Mutating an antibody Fv against a DUF1653 protein

The target was the DUF1653 domain-containing protein from Faecalibaculum rodentium.

Target sequence: MKRELHVGRGYKHFCGKTYIPQKVVRNADNPEQLMVVYCYPNAGEWWVRSLDEFMSEVDHDKYPYVKQKYRFECAEDEEQE

Starting Fv, with VH and VL each numbered sequentially: VH: EVQLVESGGGLVQPGGSLRLSCAASGFTIRDEAIHWVRQAPGKGLEWVGLIDPERGTTIYDPKFQDRATISADNSKNTAYLQMNSLRAEDTAVYYCARLYDLRFDYWGQGTLVTVSS VL: DIQMTQSPSSLSASVGDRVTITCRASRDVGTLLNWYQQKPGKAPKVLIYYASSLAEGVPSRFSGSGSGTDYTLTISSLQPEDFATYYCLQLWSSPATFGQGTKVEIK

Predicted complex (target, then binder):
């Protein structure tokens, strides 16, 4: 089943921080590539990453102690699994 | 209510073998990775390896990989550490610990292995 | 392997003192950094995980901070029950590695 991005929801990165996606935007240099603009609350930190990478799975060969399936997980991901 | 209990330690001659047990209660070991950590007398903590029964994976510190085997028996809710070709430097207290959300939240009290000629 | 170097190796402090212990990793450990307390004859007990999250039941005088390669455990007001040996642990890459330990003694 295809994962869906939930703008405005908290997404826990496997490093322990929770980020909030704010918008999905186009990459002007590659308009077919969707990007996620996300922030770390209360710190004023803003980031951008491709939608595909934001929604991707953890490489468990590289990070073998991480149990989290996705690099960024929200509560809805646990329910769908 | 979560509890881990190690057993199987004791006195062993160099070159011998030993199998340590880690009996779990209050949770199902299939659901969590079980790690082995040891501590030589008066020394620091040293990670040995893990088993994750759900994924079917075992991972070892390379320095133990040729003589250590970690396994699990889900029906007994127990993990095992088999050590072969024991040496004096393997003298240590051996702990098992549960890794939960990237921390060792519960540990056993440890079992002492003494390797002495 | 990622080497974890703690500083200092030991310290003496009085009840009420602010105590700071540092842990330096040889490479970035992505805040997958724990702090453990161990008293003689006992198993270690987790204090801090994710570099700065306080484990359940741990007094608020303990705090952790840092990122990248440099991490710090702080005890804001040392209590008699806090003298112990403290270890950092990285869980970023295999093999997981502990620091060498910091022994905190009461003056």
């Amino acid at each position: 089943m295809k994962r869906e991005l939930h703008v405005g929801r908290g997404y826990k990165h496997f490093c322990g921080k929770t980020y909030i996606p704010q918008k999905v935007v186009r990459n002007a240099d590659n308009p077919e590539q969707l990007m996620v603009v996300y922030c770390y609350p209360n710190a004023g930190e803003w980031w951008v990453r491709s939608l595909d990478e934001f929604m991707s799975e953890v490489d468990h060969d590289k990070y073998p102690y991480v149990k989290q399936k996705y690099r960024f997980e929200c509560a809805e991901d646990e329910e769908q699994e | 209510e979560v509890q881990l209990v190690e057993s199987g330690g004791g006195l062993v001659q160099p070159g011998g073998s030993l199998r340590l047990s880690c009996a779990a209660s209050g949770f199902t070991i299939r659901d969590e990775a079980i790690h082995w950590v040891r501590q030589a007398p008066g020394k620091g903590l040293e990670w040995v390896g893990l088993i994750d029964p759900e994924r079917g994976t075992t991972i070892y510190d390379p320095k133990f990989q040729d003589r250590a085997t970690i396994s699990a028996d889900n029906s007994k809710n127990t993990a095992y550490l088999q050590m072969n070709s024991l040496r004096a430097e393997d003298t240590a207290v051996y702990y098992c610990a549960r890794l939960y959300d990237l921390r060792f939240d519960y540990w056993g009290q440890g079992t002492l292995v003494t390797v002495s000629s | 392997d990622i080497q974890m170097t703690q500083s200092p190796s030991s310290l003496s402090a009085s009840v009420g003192d602010r105590v700071t212990i540092t842990c330096r990793a040889s490479r970035d450990v992505g805040t997958l950094l724990n702090w453990y307390q161990q008293k003689p004859g006992k198993a270690p007990k987790v204090l801090i995980y994710y570099a700065s999250s306080l484990a359940e039941g741990v007094p608020s005088r303990f705090s952790g901070s840092g990122s990248g390669t440099d991490y710090t455990l702080t005890i804001s007001s040392l209590q008699p029950e806090d003298f112990a040996t403290y270890y950092c642990l990285q869980l970023w890459s295999s093999p997981a590695t502990f620091g060498q330990g910091t022994k905190v003694e009461i003056k």

All structures and binding outcomes here were computed, and none came from an assay.

The first mutant combined VH D31F with VL Y50G. VH D31 only grazed target K67, whereas VL Y50 hydrogen-bonded to target K12 and lay across K12, C15 and G16. The bottom line was far poorer predicted binding than the baseline, here the starting Fv. No reliable pose emerged. Losing the tyrosine's ring and hydroxyl seemed the likelier cause, though neither mutation was tried alone.

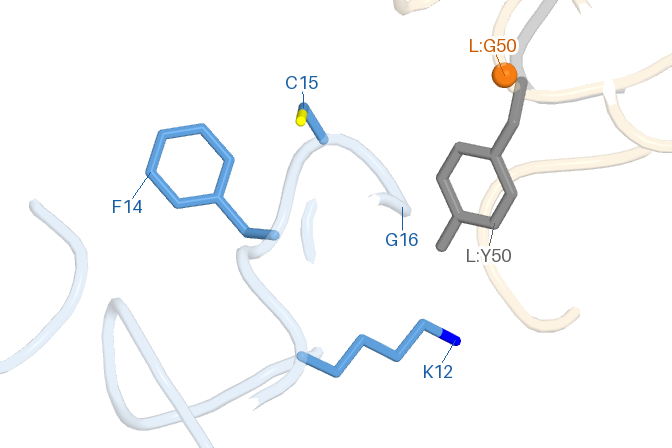
VL Y50G beside target K12, C15 and G16, with the old side chain gray, the new one orange and target residues blue. Each close-up shows one of several predicted models, with close polar atoms joined by dashes; some don't hold up in repeat predictions, and the text doesn't count them.

Next came VH L50Y/L102F with VL P95V. Both leucines rested on target Y65, with VH L102 also reaching target V66, while the proline just brushed Y65. This set badly hurt modelled binding. The Fv could not be placed with confidence, perhaps because the added rings crowded target Y65.

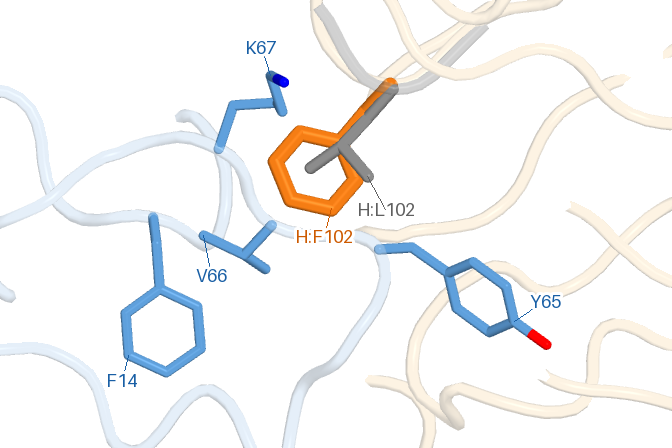
VH L102F laid onto the baseline pose, near target Y65 and V66.

VH D101N with VL T31S/W92Y altered, respectively, a salt bridge to target K12, a hydrogen bond to the target C15 backbone and packing against target Y63. The prediction was that these mutations greatly weakened binding. The pose was uncertain, but even conservative swaps like these removed a charge and some packing surface.

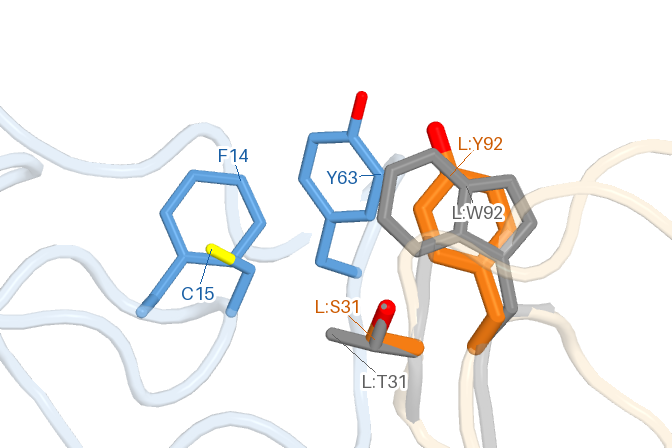
VL T31S/W92Y laid onto the baseline pose, near target C15 and Y63.

VH L50I/D101I put isoleucines in place of a leucine against target Y65 and the aspartate paired with target K12. After these mutations, computed affinity fell far below the baseline. No dependable contacts could be read, though isoleucine could not have kept the salt bridge.

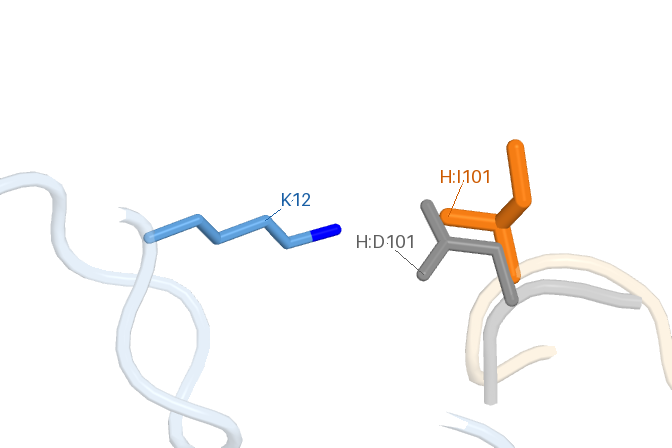
VH D101I laid onto the baseline pose, beside target K12.

VH L99E/D101N with VL S52D changed CDR-H3 contacts to target Y65 and K12, plus a serine with no lasting contact. Relative to the baseline, predicted binding deteriorated sharply. The complex was poorly defined; burying an acid beside target Y65 and neutralizing the partner of K12 were both plausible costs.

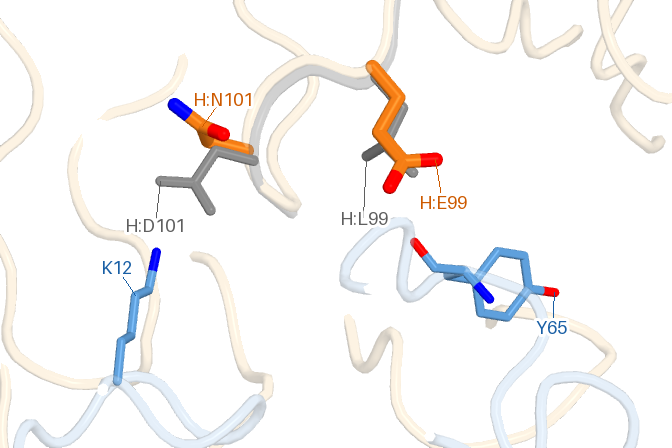
VH L99E/D101N laid onto the baseline pose, with target K12 and Y65.

VL L32I/L91I/W92M replaced side chains that leaned on target C15, Y65 and Y63, respectively. The upshot was much poorer computed binding, without a credible pose. All three stayed hydrophobic, which suggested that shape mattered as well as greasiness.

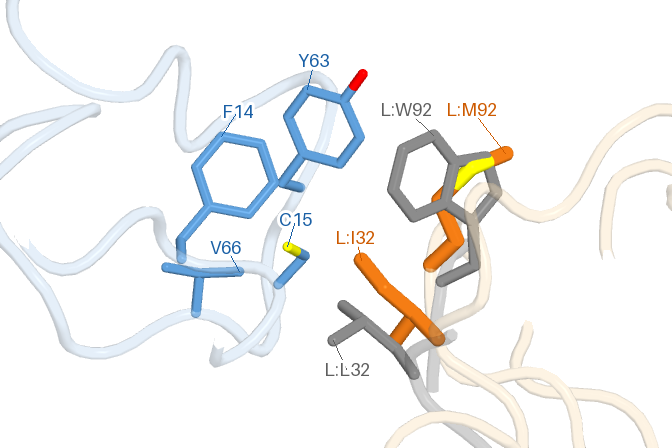
VL L32I/W92M with target F14, C15, Y63 and V66.

VL L91W/S93Q/A96F enlarged CDR-L3 residues around target Y65. VL L91 and A96 sat against it, A96 adding a backbone hydrogen bond, while VL S93 hardly reached it. In the model, this severely hurt binding. No clear pose remained, and I suspected that the new rings took up the tyrosine's space.

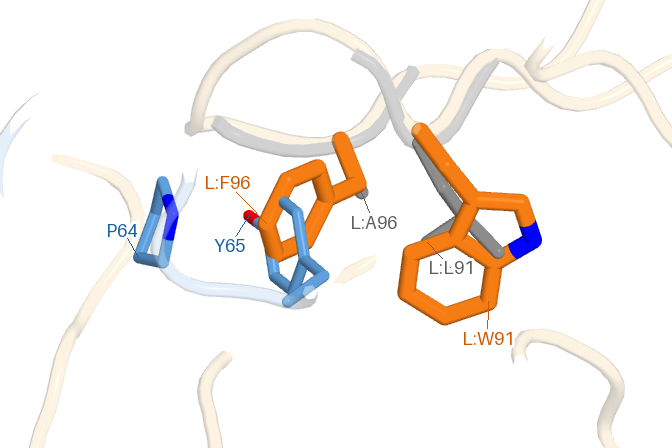
VL L91W/A96F laid onto the baseline pose, near target P64 and Y65.

VH H35V/D101E with VL S94I exchanged the histidine and serine flanking target Y65 and lengthened the acid paired with target K12. The calculation suggested plainly weaker binding, though the drop was smaller than the preceding ones. Keeping the charge may have softened it, but there was no trustworthy pose to check.

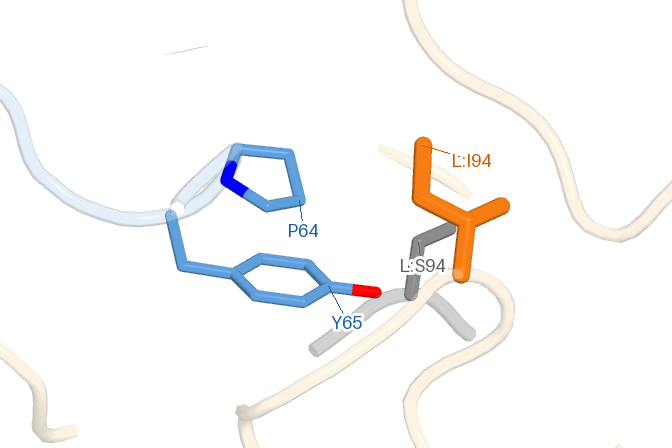
VL S94I beside target P64 and Y65.

VH D52I/R55K came with VL S93N, at the fringe of target Y65. VH D52 had formed a salt bridge with target K67, and VH R55 had touched target H60 and hydrogen-bonded to the V66 backbone. Afterward, the Fv showed a large loss in predicted affinity and no settled pose. Isoleucine lacked the charge, and lysine may have been a poor substitute for arginine's broad guanidinium.

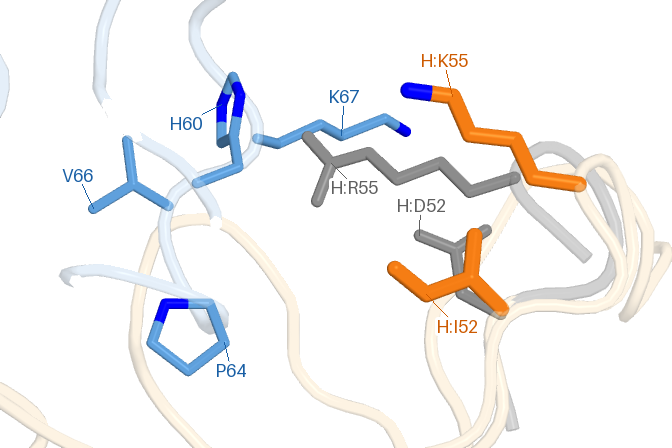
VH D52I/R55K with target H60, V66 and K67.

VH R55G with VL Y50W/A96P changed that same arginine, the tyrosine over target K12, C15 and G16, and the alanine bonded to target Y65. Against the baseline, modelled binding deteriorated greatly. The placement was unreliable, and each mutation removed a potential hydrogen-bond donor, including the backbone NH at VL 96, so any could have contributed.

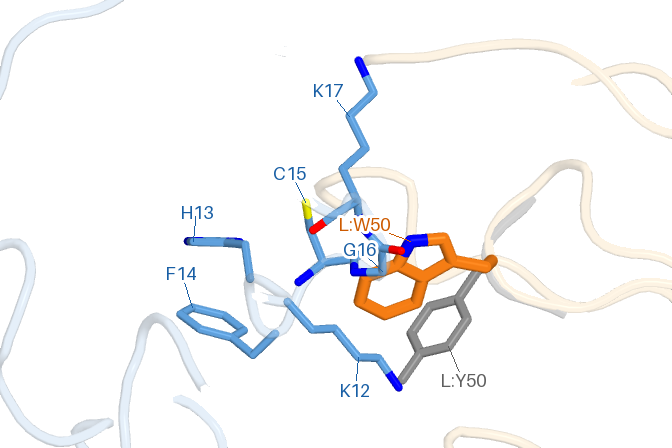
VL Y50W laid onto the baseline pose, along target K12 through K17.

VH D52Y with VL S94Y put tyrosines in place of a salt-bridge partner of target K67 and a small neighbor of target Y65. The net result was far poorer predicted binding. With no convincing pose, lost charge pairing and crowding were only reasonable guesses.

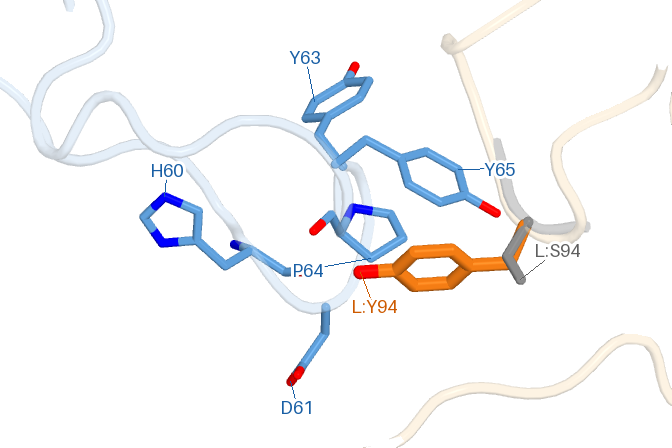
VL S94Y laid onto the baseline pose, near target Y63, P64 and Y65.

VH D52N/D101N with VL W92D neutralized the acids facing target K67 and K12 and replaced the tryptophan on target Y63 with an acid. These changes were predicted to hurt binding badly. The geometry was unresolved, but losing both salt bridges and the aromatic packing probably cost too much.

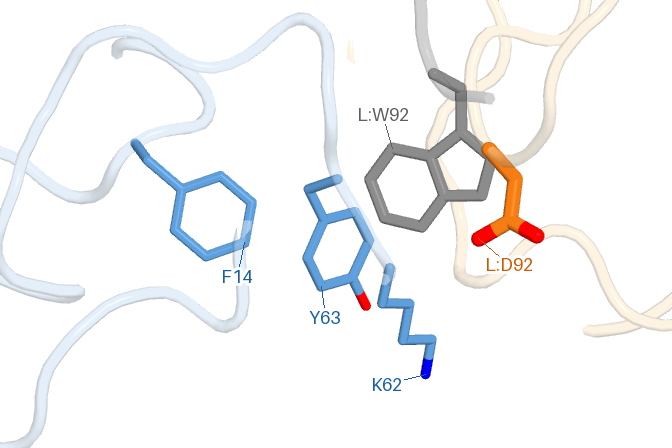
VL W92D with target F14, K62 and Y63.

VL L33F/W92R changed a leucine without persistent target contact and, again, the tryptophan against target Y63. The prediction was that this pair greatly strengthened binding, and it became the baseline. VL R92 still lay against target Y63 and added a hydrogen bond to the K62 backbone, despite that lysine's nearby positive charge. VL L32 switched from target C15 to Y63, and VH I59 lost touch with target P64. Arginine's combination of reach, packing and hydrogen bonding may explain the gain, although VL F33, still without steady contact, could have helped by adjusting CDR-L1.

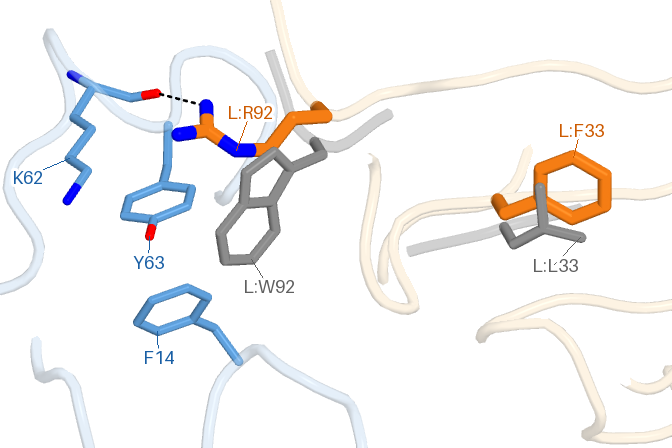
VL L33F/W92R with target F14, K62 and Y63.

On that background came VH D31E/L50E/P53L. The VH D31 backbone now hydrogen-bonded to target K67, VH L50 rested on target Y65, and VH P53 made no regular contact. After these mutations, expected affinity was far below the baseline. The pose shifted: VH E50 hydrogen-bonded to target N42, VH E31 grazed target K17, and VH L53 remained unengaged. VH L99 and VL S94 lost their packing against target Y65, as did VL Y50 against target K12. Replacing the proline may have reshaped CDR-H2, but this was not isolated.

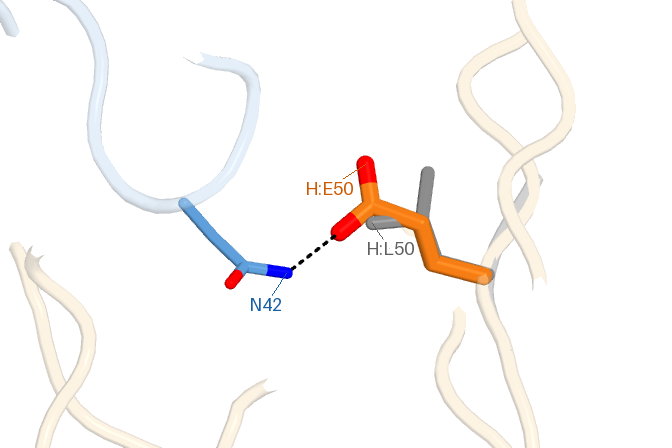
VH L50E near target N42, with the baseline Fv laid onto the mutant's pose.

VH E32Y/L50E/E54Q changed a glutamate that skimmed target K67, the leucine on target Y65 and a glutamate salt-bridged to K67. Relative to the baseline, predicted binding improved, and all three mutations were carried forward. VH E50 kept the contact with target Y65 and formed a salt bridge with K67, while VH Y32 and Q54 made no stable contacts. VH D52 and L99 now packed against target K67, which also lay near the like charge of VH R55. The VH D31 hydrogen bond and the VL S94 packing were lost. Moving the acid from VH 54 to 50 may have seated the lysine more snugly, but VH L50E was also in the previous mutant, so any benefit seemed to depend on its companions.

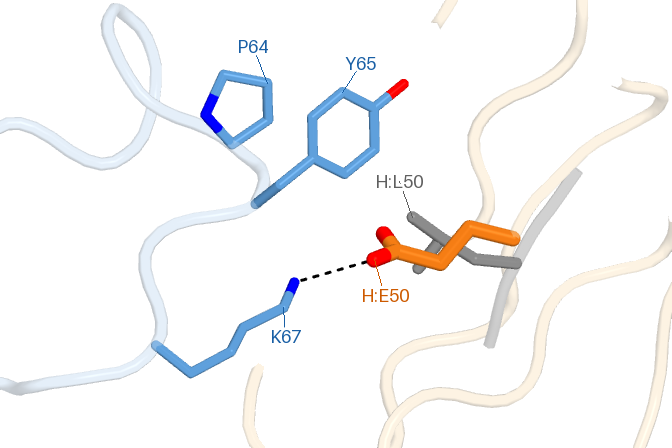
VH L50E with target P64, Y65 and K67.

VH L102Y with VL Y50W enlarged the leucine against target Y65 and V66 and the tyrosine covering target K12, C15 and G16. The bottom line was far poorer computed binding than the updated baseline, with no secure pose. Crowding and loss of the hydrogen bond to target K12 were both possible causes.

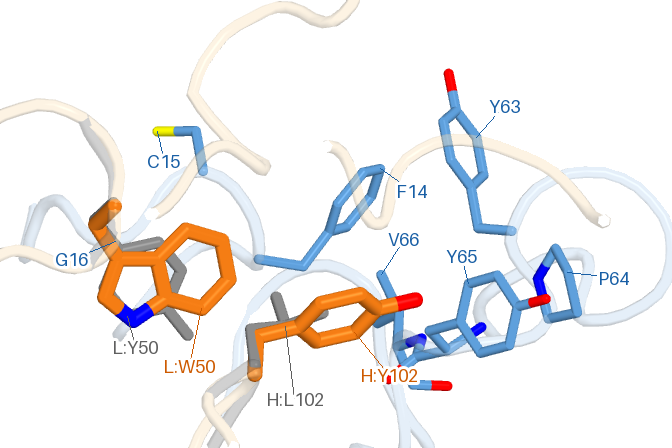
VH L102Y and VL Y50W laid onto the baseline pose, near target C15, G16, Y65 and V66.

The best design overall carried VH E32Y/L50E/E54Q and VL L33F/W92R. It was predicted to bind far better than the start, with moderate confidence in the modelled interface.

Final sequence: VH: EVQLVESGGGLVQPGGSLRLSCAASGFTIRDYAIHWVRQAPGKGLEWVGEIDPQRGTTIYDPKFQDRATISADNSKNTAYLQMNSLRAEDTAVYYCARLYDLRFDYWGQGTLVTVSS VL: DIQMTQSPSSLSASVGDRVTITCRASRDVGTLFNWYQQKPGKAPKVLIYYASSLAEGVPSRFSGSGSGTDYTLTISSLQPEDFATYYCLQLRSSPATFGQGTKVEIK

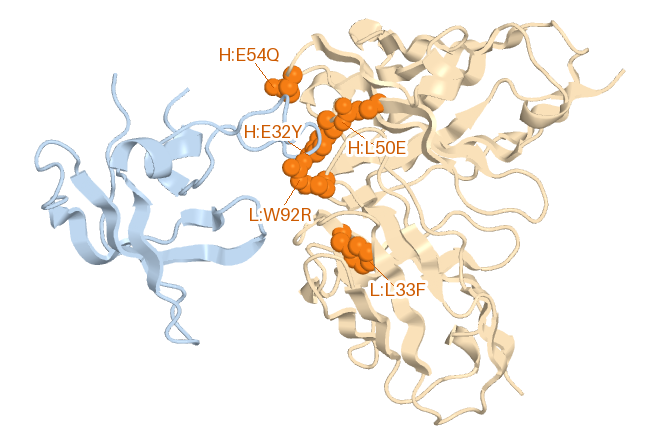
The final complex, with the target pale blue, the Fv pale orange and side chains that differ from the start as orange spheres.

The predictions favored a close-fitting pocket for target Y65, built from VH H35, W47, E50, L99 and L102 and VL L91 and A96. They favored acids opposite the target's lysines, with VH E50 and D52 at K67 and VH D101 at K12. Around that core, they retained the ring and hydroxyl of VL Y50 at target K12, C15 and G16, and VL T31 bonded to the C15 backbone. Arginines suited the edges, where VL R92 and VH R55 packed against target Y63 and H60 and reached the backbones of target K62 and P64, respectively.

The predictions disfavored mutants that added aromatic bulk around target Y65, removed the charge at VH 52 or 101, or replaced VL Y50. Because every mutant carried several changes, these preferences at individual positions remained inferences.